Engineer: The target is a contact-dependent growth inhibition system immunity protein from Nocardia.

Target sequence: MLESDASIEQLEGRWPESDPDASRLIRVVHGLRRLPISALTAEDLRILLGQREAVSAVLPRALDLIDADPLTSGDMYPGDLLVVVLRLGEAGALNSKDIDRLRVAIERIRQIDDGSVVGEIWERAASLGIA

Starting binder sequence: MKEFFLEKLEEIAEEYDDDEDIKKAIEIISGDISDNEAADVIRELIDISEPKELREELKEVLKEYLEKKNQ

A model of the two together, with the target as the first chain:
């Protein structure tokens, strides 16, 4: 069932209520799971994908943002969302269609890079064979 | 490169009463790891840190590290 406003919780099931003593990161992830996936920001997606939470459910949205602006940013630096998706690729978590979308994003960045793009993007793209 | 960031992390650790998570990050980064692995350690430290002020300080450290690496 495909629903554009579905939350991770609706797609994957409800987690038990978090312990009051749970780490900050756990509490943040619990909250994000209840939001419609369409409402997740680049920072929200960076956190979720960094923890490998609900990758199949949220990766399409992250790639949509990257397609629109490869240097889209959460709260850390331009392209920080792209970096976390590249890390997923290095870990073997992306299929060939996802890798092709990243290849397009890398090519777009290469055309506009004035030397300010963090070098980690090029290094990780090279490790995946797309730079 | 990482010696500069290790000094900053040691200062931050002292500011936060030798916080165990910060000290663990220092130990890992001091080891034989790549720059990308070090950046991943810092990213994890940011995301687990409770005080907002600490997270912002660590984000600045990460930004400086990435900028210096690009030079």
């Amino acid at each position: 069932m495909l629903e554009s406003d579905a939350s991770i919780e609706q797609l994957e099931g409800r987690w038990p209520e978090s312990d009051p003593d749970a780490s900050r990161l756990i509490r943040v992830v619990h909250g994000l799971r209840r939001l419609p996936i369409s409402a997740l920001t680049a920072e929200d997606l960076r956190i979720l994908l960094g923890q490998r939470e609900a990758v199949s459910a949220v990766l399409p949205r992250a790639l949509d943002l990257i397609d629109a602006d490869p240097l889209t940013s959460g709260d850390m630096y331009p392209g920080d969302l792209l970096v976390v998706v590249l890390r997923l690729g290095e870990a073997g978590a992306l299929n060939s269609k996802d890798i092709d979308r990243l290849r397009v994003a890398i090519e777009r960045i290469r055309q506009i890079d004035d030397g300010s793009v963090v070098g980690e993007i090029w290094e990780r793209a090279a490790s995946l064979g797309i730079a | 490169m990482k010696e500069f960031f290790l000094e900053k992390l040691e200062e931050i650790a002292e500011e936060y009463d030798d916080d165990e998570d910060i000290k663990k990050a220092i130990e890992i980064i001091s080891g034989d790891i790549s720059d990308n692995e070090a950046a991943d350690v810092i990213r994890e430290l940011i995301d687990i840190s409770e005080p907002k002020e600490l997270r912002e300080e660590l984000k600045e450290v990460l930004k400086e590290y990435l900028e210096k690496k690009n030079q």

Analyst: Every structure and outcome here is a model's prediction, with no experimental test behind it.

Engineer: Binder residues I46, on helix 3, and R55, on helix 4, rest against the target's M76 and R24, respectively. Is I46A+R55A a stronger binder than the starting parent sequence?

Analyst: No, it is predicted to be far weaker, with no reliable bound arrangement. Alanine probably cannot fill the space either long side chain occupies, though either loss could be responsible.

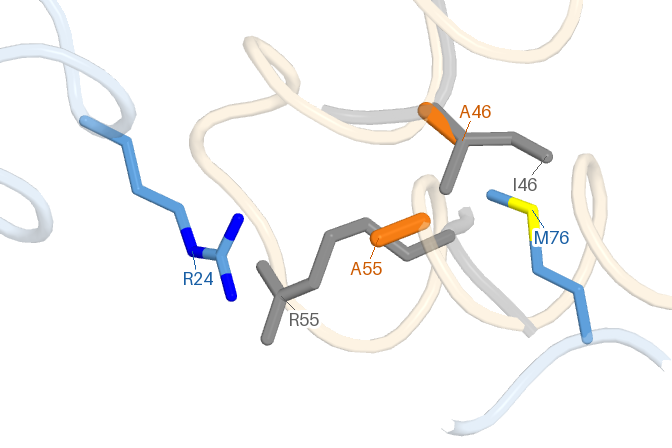
I46A+R55A near target R24 and M76, with old side chains gray, new ones orange and target residues blue. Each close-up shows one of several predicted models, with close polar atoms joined by dashes; the description keeps to bonds found in a majority of the models.

Engineer: The binder's K59, on helix 4, only grazes target D75. What is the expected outcome of K59F?

Analyst: Binding is likely impaired. The ring settles against target M76, but binder L62 loses its packing on target Y77, so the added bulk may disturb an existing fit.

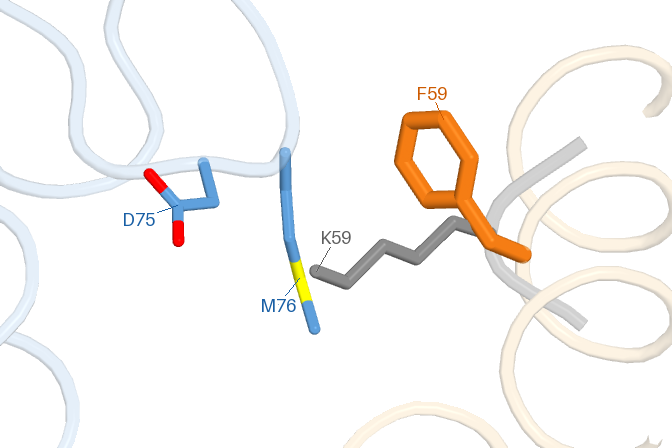
K59F beside target D75 and M76.

Engineer: Binder R43, on helix 3, hydrogen-bonds to target Y77 and pairs with E120, close to the target's positive R124. Binder L66, on helix 4, lies against target Y77 and V118. Would you call R43Y+L66V stronger or weaker?

Analyst: Weaker, by prediction, and its placement is uncertain. Losing a charge and shortening a hydrophobic side chain could each hurt.

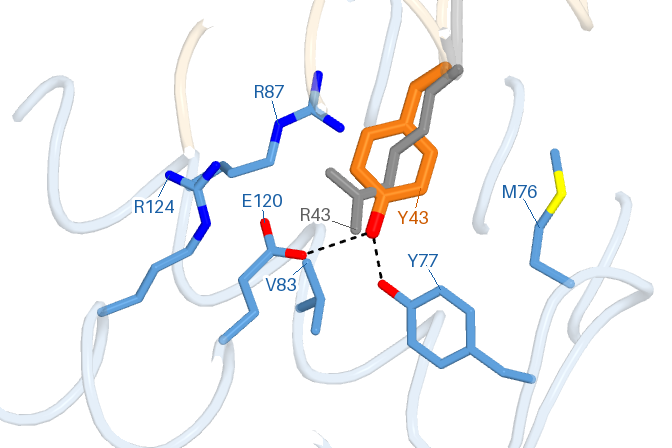
R43Y among target M76, Y77, V83, R87, E120 and R124.

Engineer: I42M+R43K changes that same arginine and its neighbor, which has no steady target contact. Is this mutant stronger?

Analyst: Yes, it is predicted to be stronger and becomes the parent sequence. M42 makes no lasting contact, while K43 keeps the hydrogen bond to target Y77 and packs against both M76 and Y77. Binder K59 gains a salt bridge to target D75 and L62 reaches target M76, though binder D40 and E44 lose contacts. The slimmer lysine may fit better, but the two changes cannot be separated.

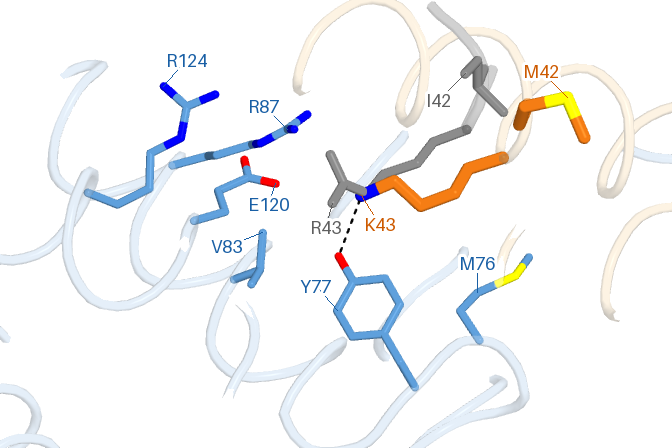
I42M+R43K with target M76, Y77, V83, R87, E120 and R124.

Engineer: Binder N36, on helix 3, hydrogen-bonds to target E123. What do you expect from N36L?

Analyst: Binding is likely comparable, so the parent sequence stays. Leucine gives up the hydrogen bond and lies against target E120 and R124. Binder D40 regains a salt bridge to target R124 while L62 leaves target M76, and these trades may cancel.

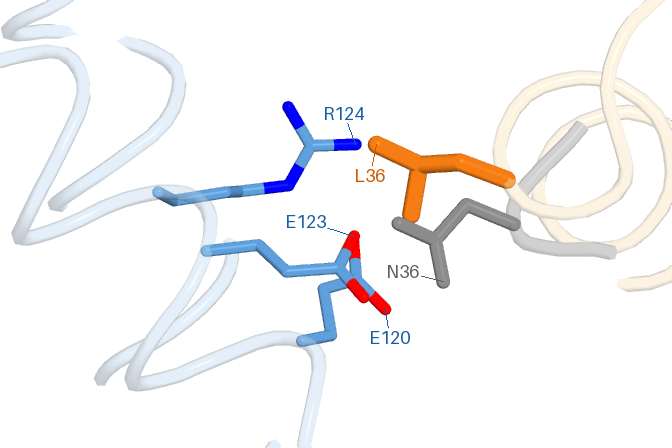
N36L near target E120, E123 and R124.

Engineer: Binder I46 rests on target M76. Would I46E be stronger or weaker?

Analyst: Much weaker in the model, with no dependable placement. Burying a charge against methionine is probably costly. Together with the alanine mutant, this suggests that the position needs hydrophobic bulk.

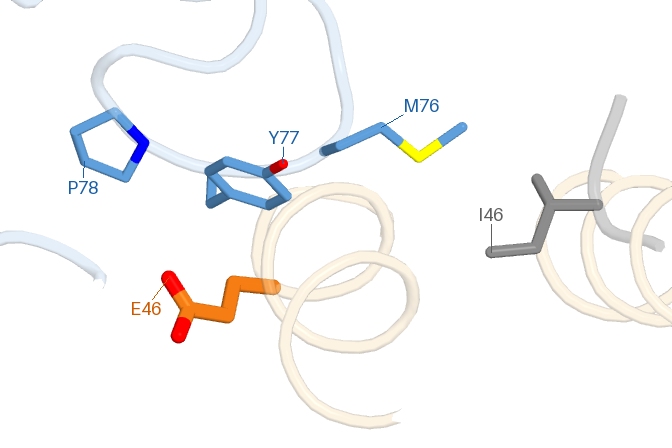
I46E laid onto the earlier design's pose, near target M76, Y77 and P78.

Engineer: In the binder's loop, E50 forms a salt bridge with target R27, and L66 still sits on target Y77 and V118. Is E50T+L66P stronger?

Analyst: No, it is predicted to be far weaker, and no clear complex emerges. Threonine cannot keep the salt bridge, and proline may distort helix 4. Either could account for it.

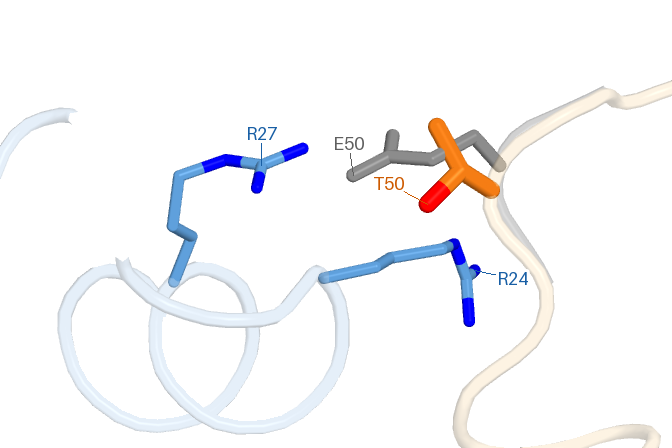
E50T laid onto the earlier design's pose, near target R24 and R27.

Engineer: Binder D40, on helix 3, pairs with target R87, close to the negative E120. Binder K59 now packs and pairs with target D75. What is the outlook for D40N+K59E?

Analyst: Binding is likely severely impaired, with no trustworthy pose. One change neutralizes a salt-bridge partner and the other puts an acid near an acid, so both plausibly spoil the charge match.

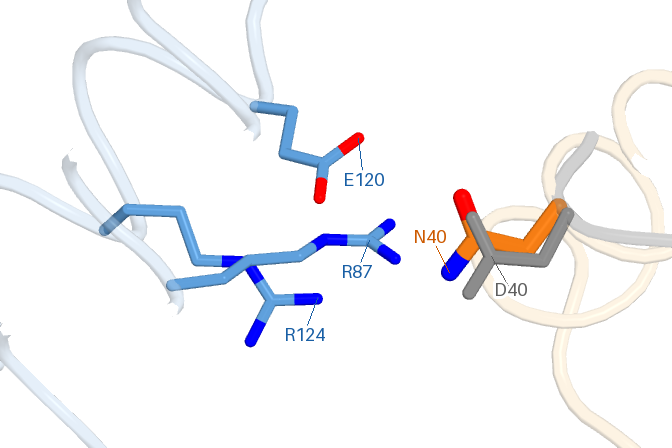
D40N laid onto the earlier design's pose, near target R87, E120 and R124.

Engineer: Neither F5, on binder helix 1, nor K69, on helix 4, steadily touches the target in this parent sequence. Would you call F5L+K69R stronger or weaker?

Analyst: Stronger, as modelled, and both changes carry forward. R69 forms a salt bridge with target E123, and binder D40 pairs with target R124 again, though binder L62 loses its packing on target M76. Arginine's reach may help, but L5, still without contacts, could contribute through the fold.

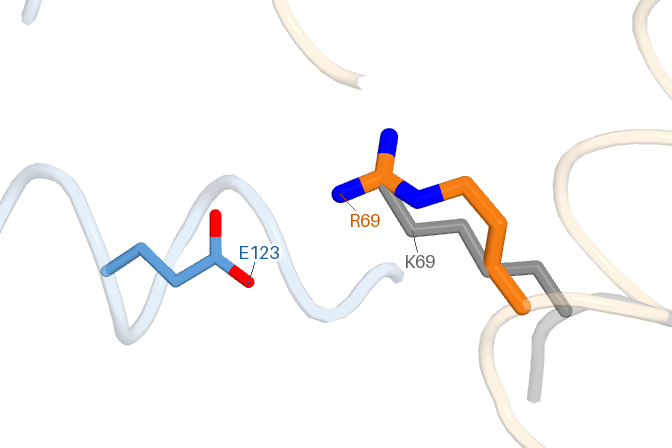
K69R beside target E123.

Engineer: Binder L62, on helix 4, now just brushes target M76. Is L62N stronger?

Analyst: No, the prediction is far weaker. Asparagine only skims target Y77, and contacts hardly explain such a drop. Leucine may support the binder's own core or exclude water beside the target's M76 and Y77.

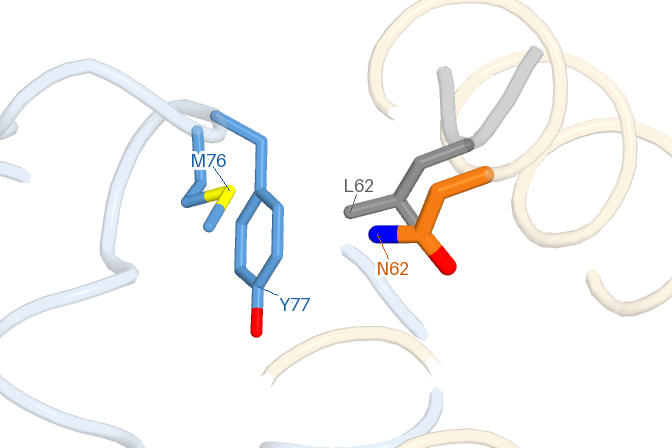
L62N near target M76 and Y77.

Engineer: Binder N36 now leans on target E120 and hydrogen-bonds to E123, while binder Y65, on helix 4, has no steady contact. What do you expect from N36L+Y65F?

Analyst: Binding is likely improved, making this the parent sequence. L36 packs against target E120, E123 and R124, whose carbon stems offer nonpolar surface. F65 makes no lasting contact, and binder E50 gains packing on target R24. N36L alone is neutral in an earlier parent sequence, so the gain may depend on F65 or the intervening changes.

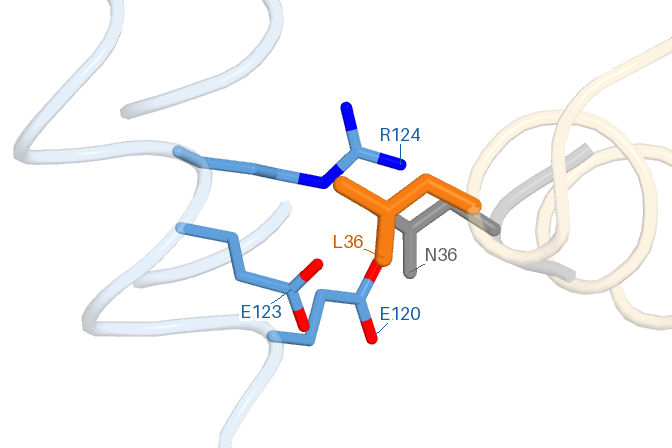
N36L with target E120, E123 and R124.

Engineer: Binder L58, on helix 4, has no steady target contact, and R69 pairs with target E123. Would L58A+R69A be stronger or weaker?

Analyst: Weaker, according to the model. Neither alanine holds the target, and binder L36, D40 and K43 each lose a contact. The missing salt bridge is a plausible cause, though trimming L58 may also loosen the fold.

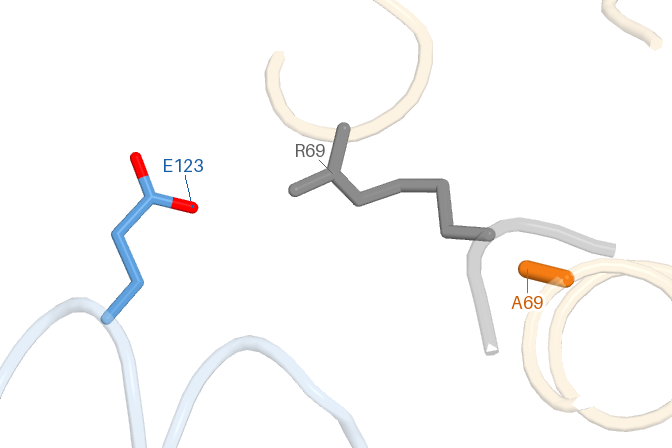
R69A near target E123.

Engineer: Binder E44, on helix 3, hydrogen-bonds to target Q51. Is E44Q+R69Q, which also replaces the arginine paired with target E123, stronger?

Analyst: No, it is expected to be much weaker. Neither glutamine keeps a steady contact. Staying polar seems insufficient, although the loss cannot be assigned to one position.

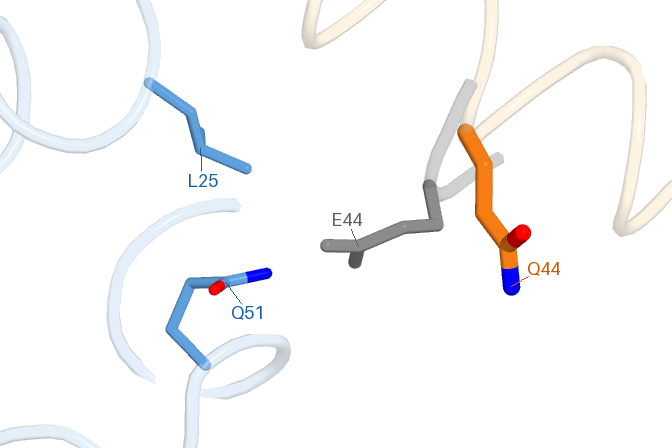
E44Q near target L25 and Q51.

Engineer: Binder D40 now bridges target R87 and R124, and S49, in the binder's loop, grazes target R24. What is the expected outcome of D40Y+S49A?

Analyst: Binding is likely badly impaired, with no convincing placement. A large neutral ring probably suits the two arginines less than a small acid does, but S49A may contribute.

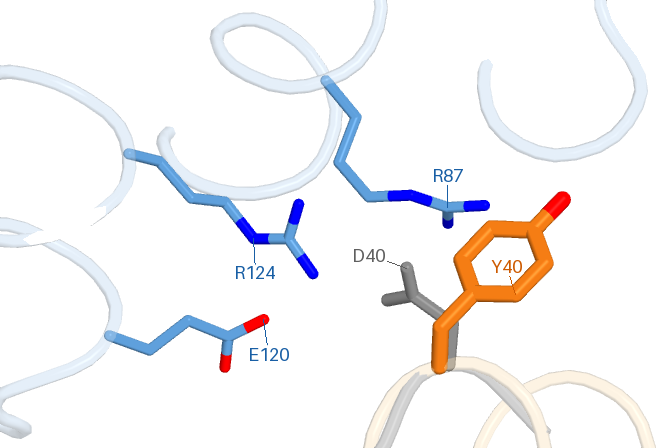
D40Y laid onto the earlier design's pose, near target R87, E120 and R124.

Engineer: Would R69L alone, replacing the binder's partner for target E123, be stronger or weaker?

Analyst: Predicted weaker. Leucine finds no steady contact, and binder K43 loses its packing on target M76. This isolates position 69 and, consistent with the alanine and glutamine mutants, suggests that its salt bridge matters.

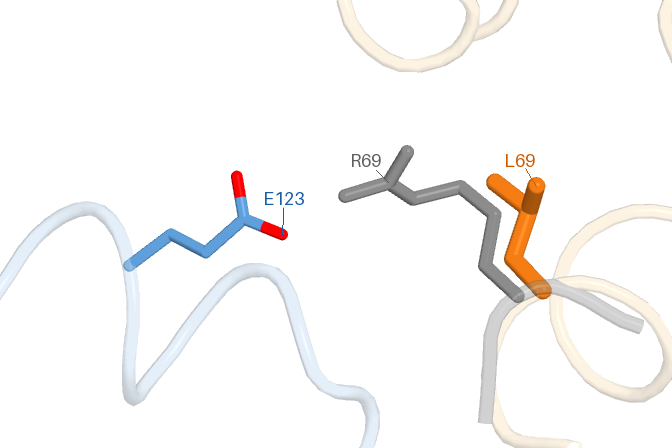
R69L near target E123.

Engineer: Binder L36 covers target E120, E123 and R124. Binder N70, ending helix 4, packs on target V118 and hydrogen-bonds to the backbone of V117 and G119. Is L36H+N70R stronger?

Analyst: No, far weaker in the prediction. H36 hydrogen-bonds to target E120 and R124, while R70 shifts to target S116 and its backbone. The salt bridges from binder D40 to target R124 and from R69 to target E123 disappear. Arginine may be too long for asparagine's place against the loop, though histidine may share the cost.

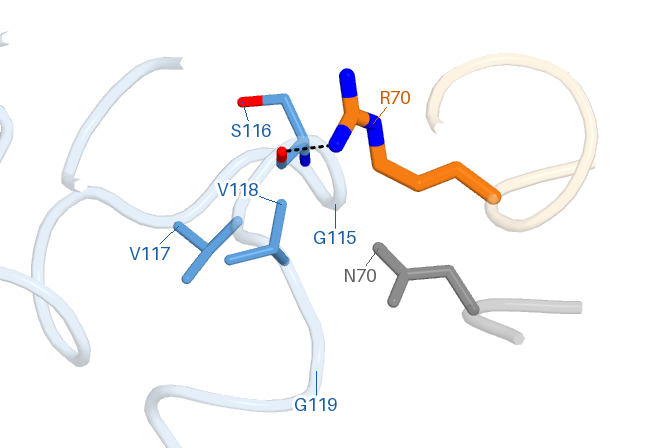
N70R beside the target stretch from G115 to G119.

Engineer: Binder D47, on helix 3, pairs with target R46, packs on L25 and makes a backbone hydrogen bond with R24, near the target's negative E43. What about L36H+D47F, which also replaces the leucine on target E120, E123 and R124?

Analyst: Binding is likely greatly impaired, and the placement is unresolved. Phenylalanine removes a charge pair and may crowd the site. Both mutants containing H36 fare poorly, however, so D47F may not be the whole cause.

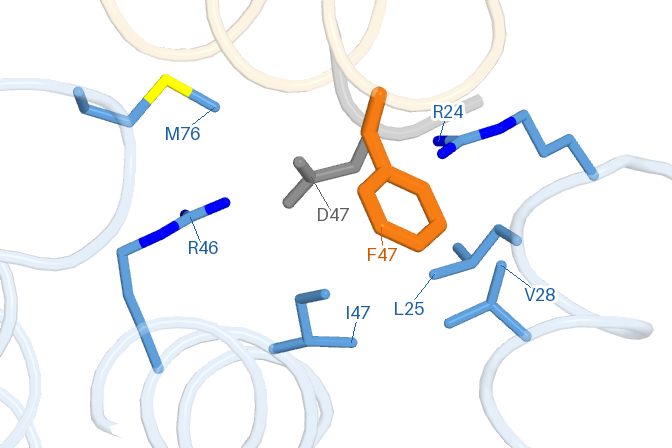
D47F among target R24, L25, V28, R46, I47 and M76.

Engineer: Binder A39, on helix 3, has no steady target contact. Would A39L be stronger or weaker?

Analyst: Stronger, by prediction, and it becomes the parent sequence. L39 reaches target E120, binder L36 gains a backbone hydrogen bond with target R124, and binder L62 packs on target Y77. The larger side chain probably fills a gap and helps seat both helices.

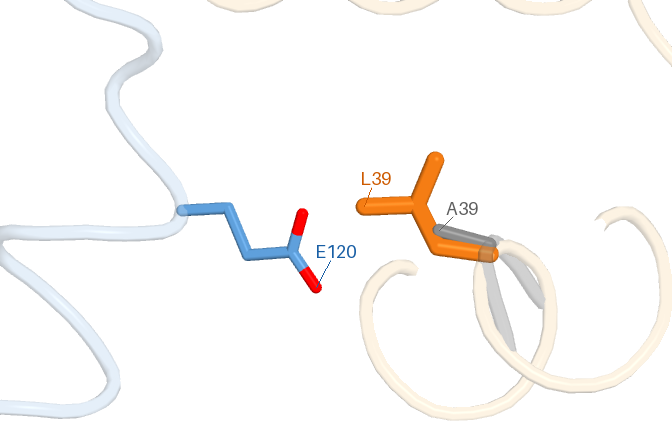
A39L beside target E120.

Engineer: Binder I48, at the end of helix 3, rests on target L25. Is I48F stronger?

Analyst: No, it is predicted to be equivalent and is not kept. The ring retains target L25 and adds S23. The site seems to accept extra bulk without rewarding it.

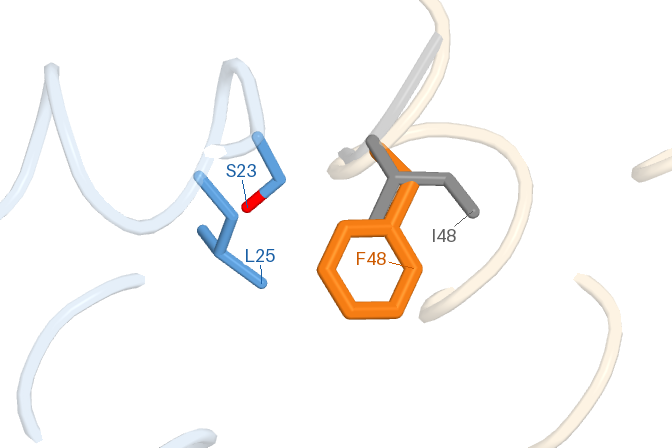
I48F near target S23 and L25.

Engineer: Which design is best overall?

Analyst: The one carrying F5L+N36L+A39L+I42M+R43K+Y65F+K69R. It is predicted to bind far better than the start, with a confidently modelled interface.

Final binder sequence: MKEFLLEKLEEIAEEYDDDEDIKKAIEIISGDISDLEALDVMKELIDISEPKELREELKEVLKEFLEKRNQ

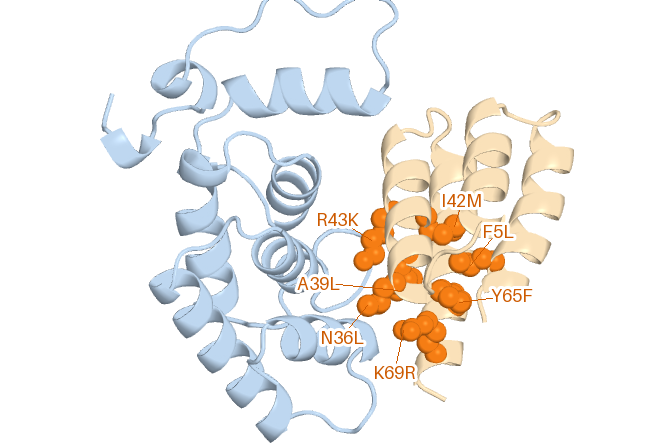
The final complex, with the target pale blue, the binder pale orange and side chains that differ from the start as orange spheres.

Engineer: What does this target want from a binder?

Analyst: The predictions favor hydrophobic packing from binder helices 3 and 4, flanked by matched charges. Binder I46, L62 and L66 cover the target's M76, Y77 and V118, with K43 both packing and hydrogen-bonding there. Leucines at binder positions 36 and 39 lie against the target helix bearing E120, and position 48 accepts isoleucine or phenylalanine against target L25.

Around that core, the favored design places acids at 40, 47 and 50, facing target R87 and R124, R46, and R27, respectively. It pairs K43 with target E120 and R69 with target E123, and sets a short amide at 70 against the target's loop backbone. Much of this rests on paired changes, so individual contributions remain uncertain.

The clearest things to avoid, by prediction, are a charge at 46, a polar replacement at 62, phenylalanine at 59 and losing the positive charge at 69. Paired changes also caution against removing the interface acids, lengthening residue 70 or putting proline in helix 4.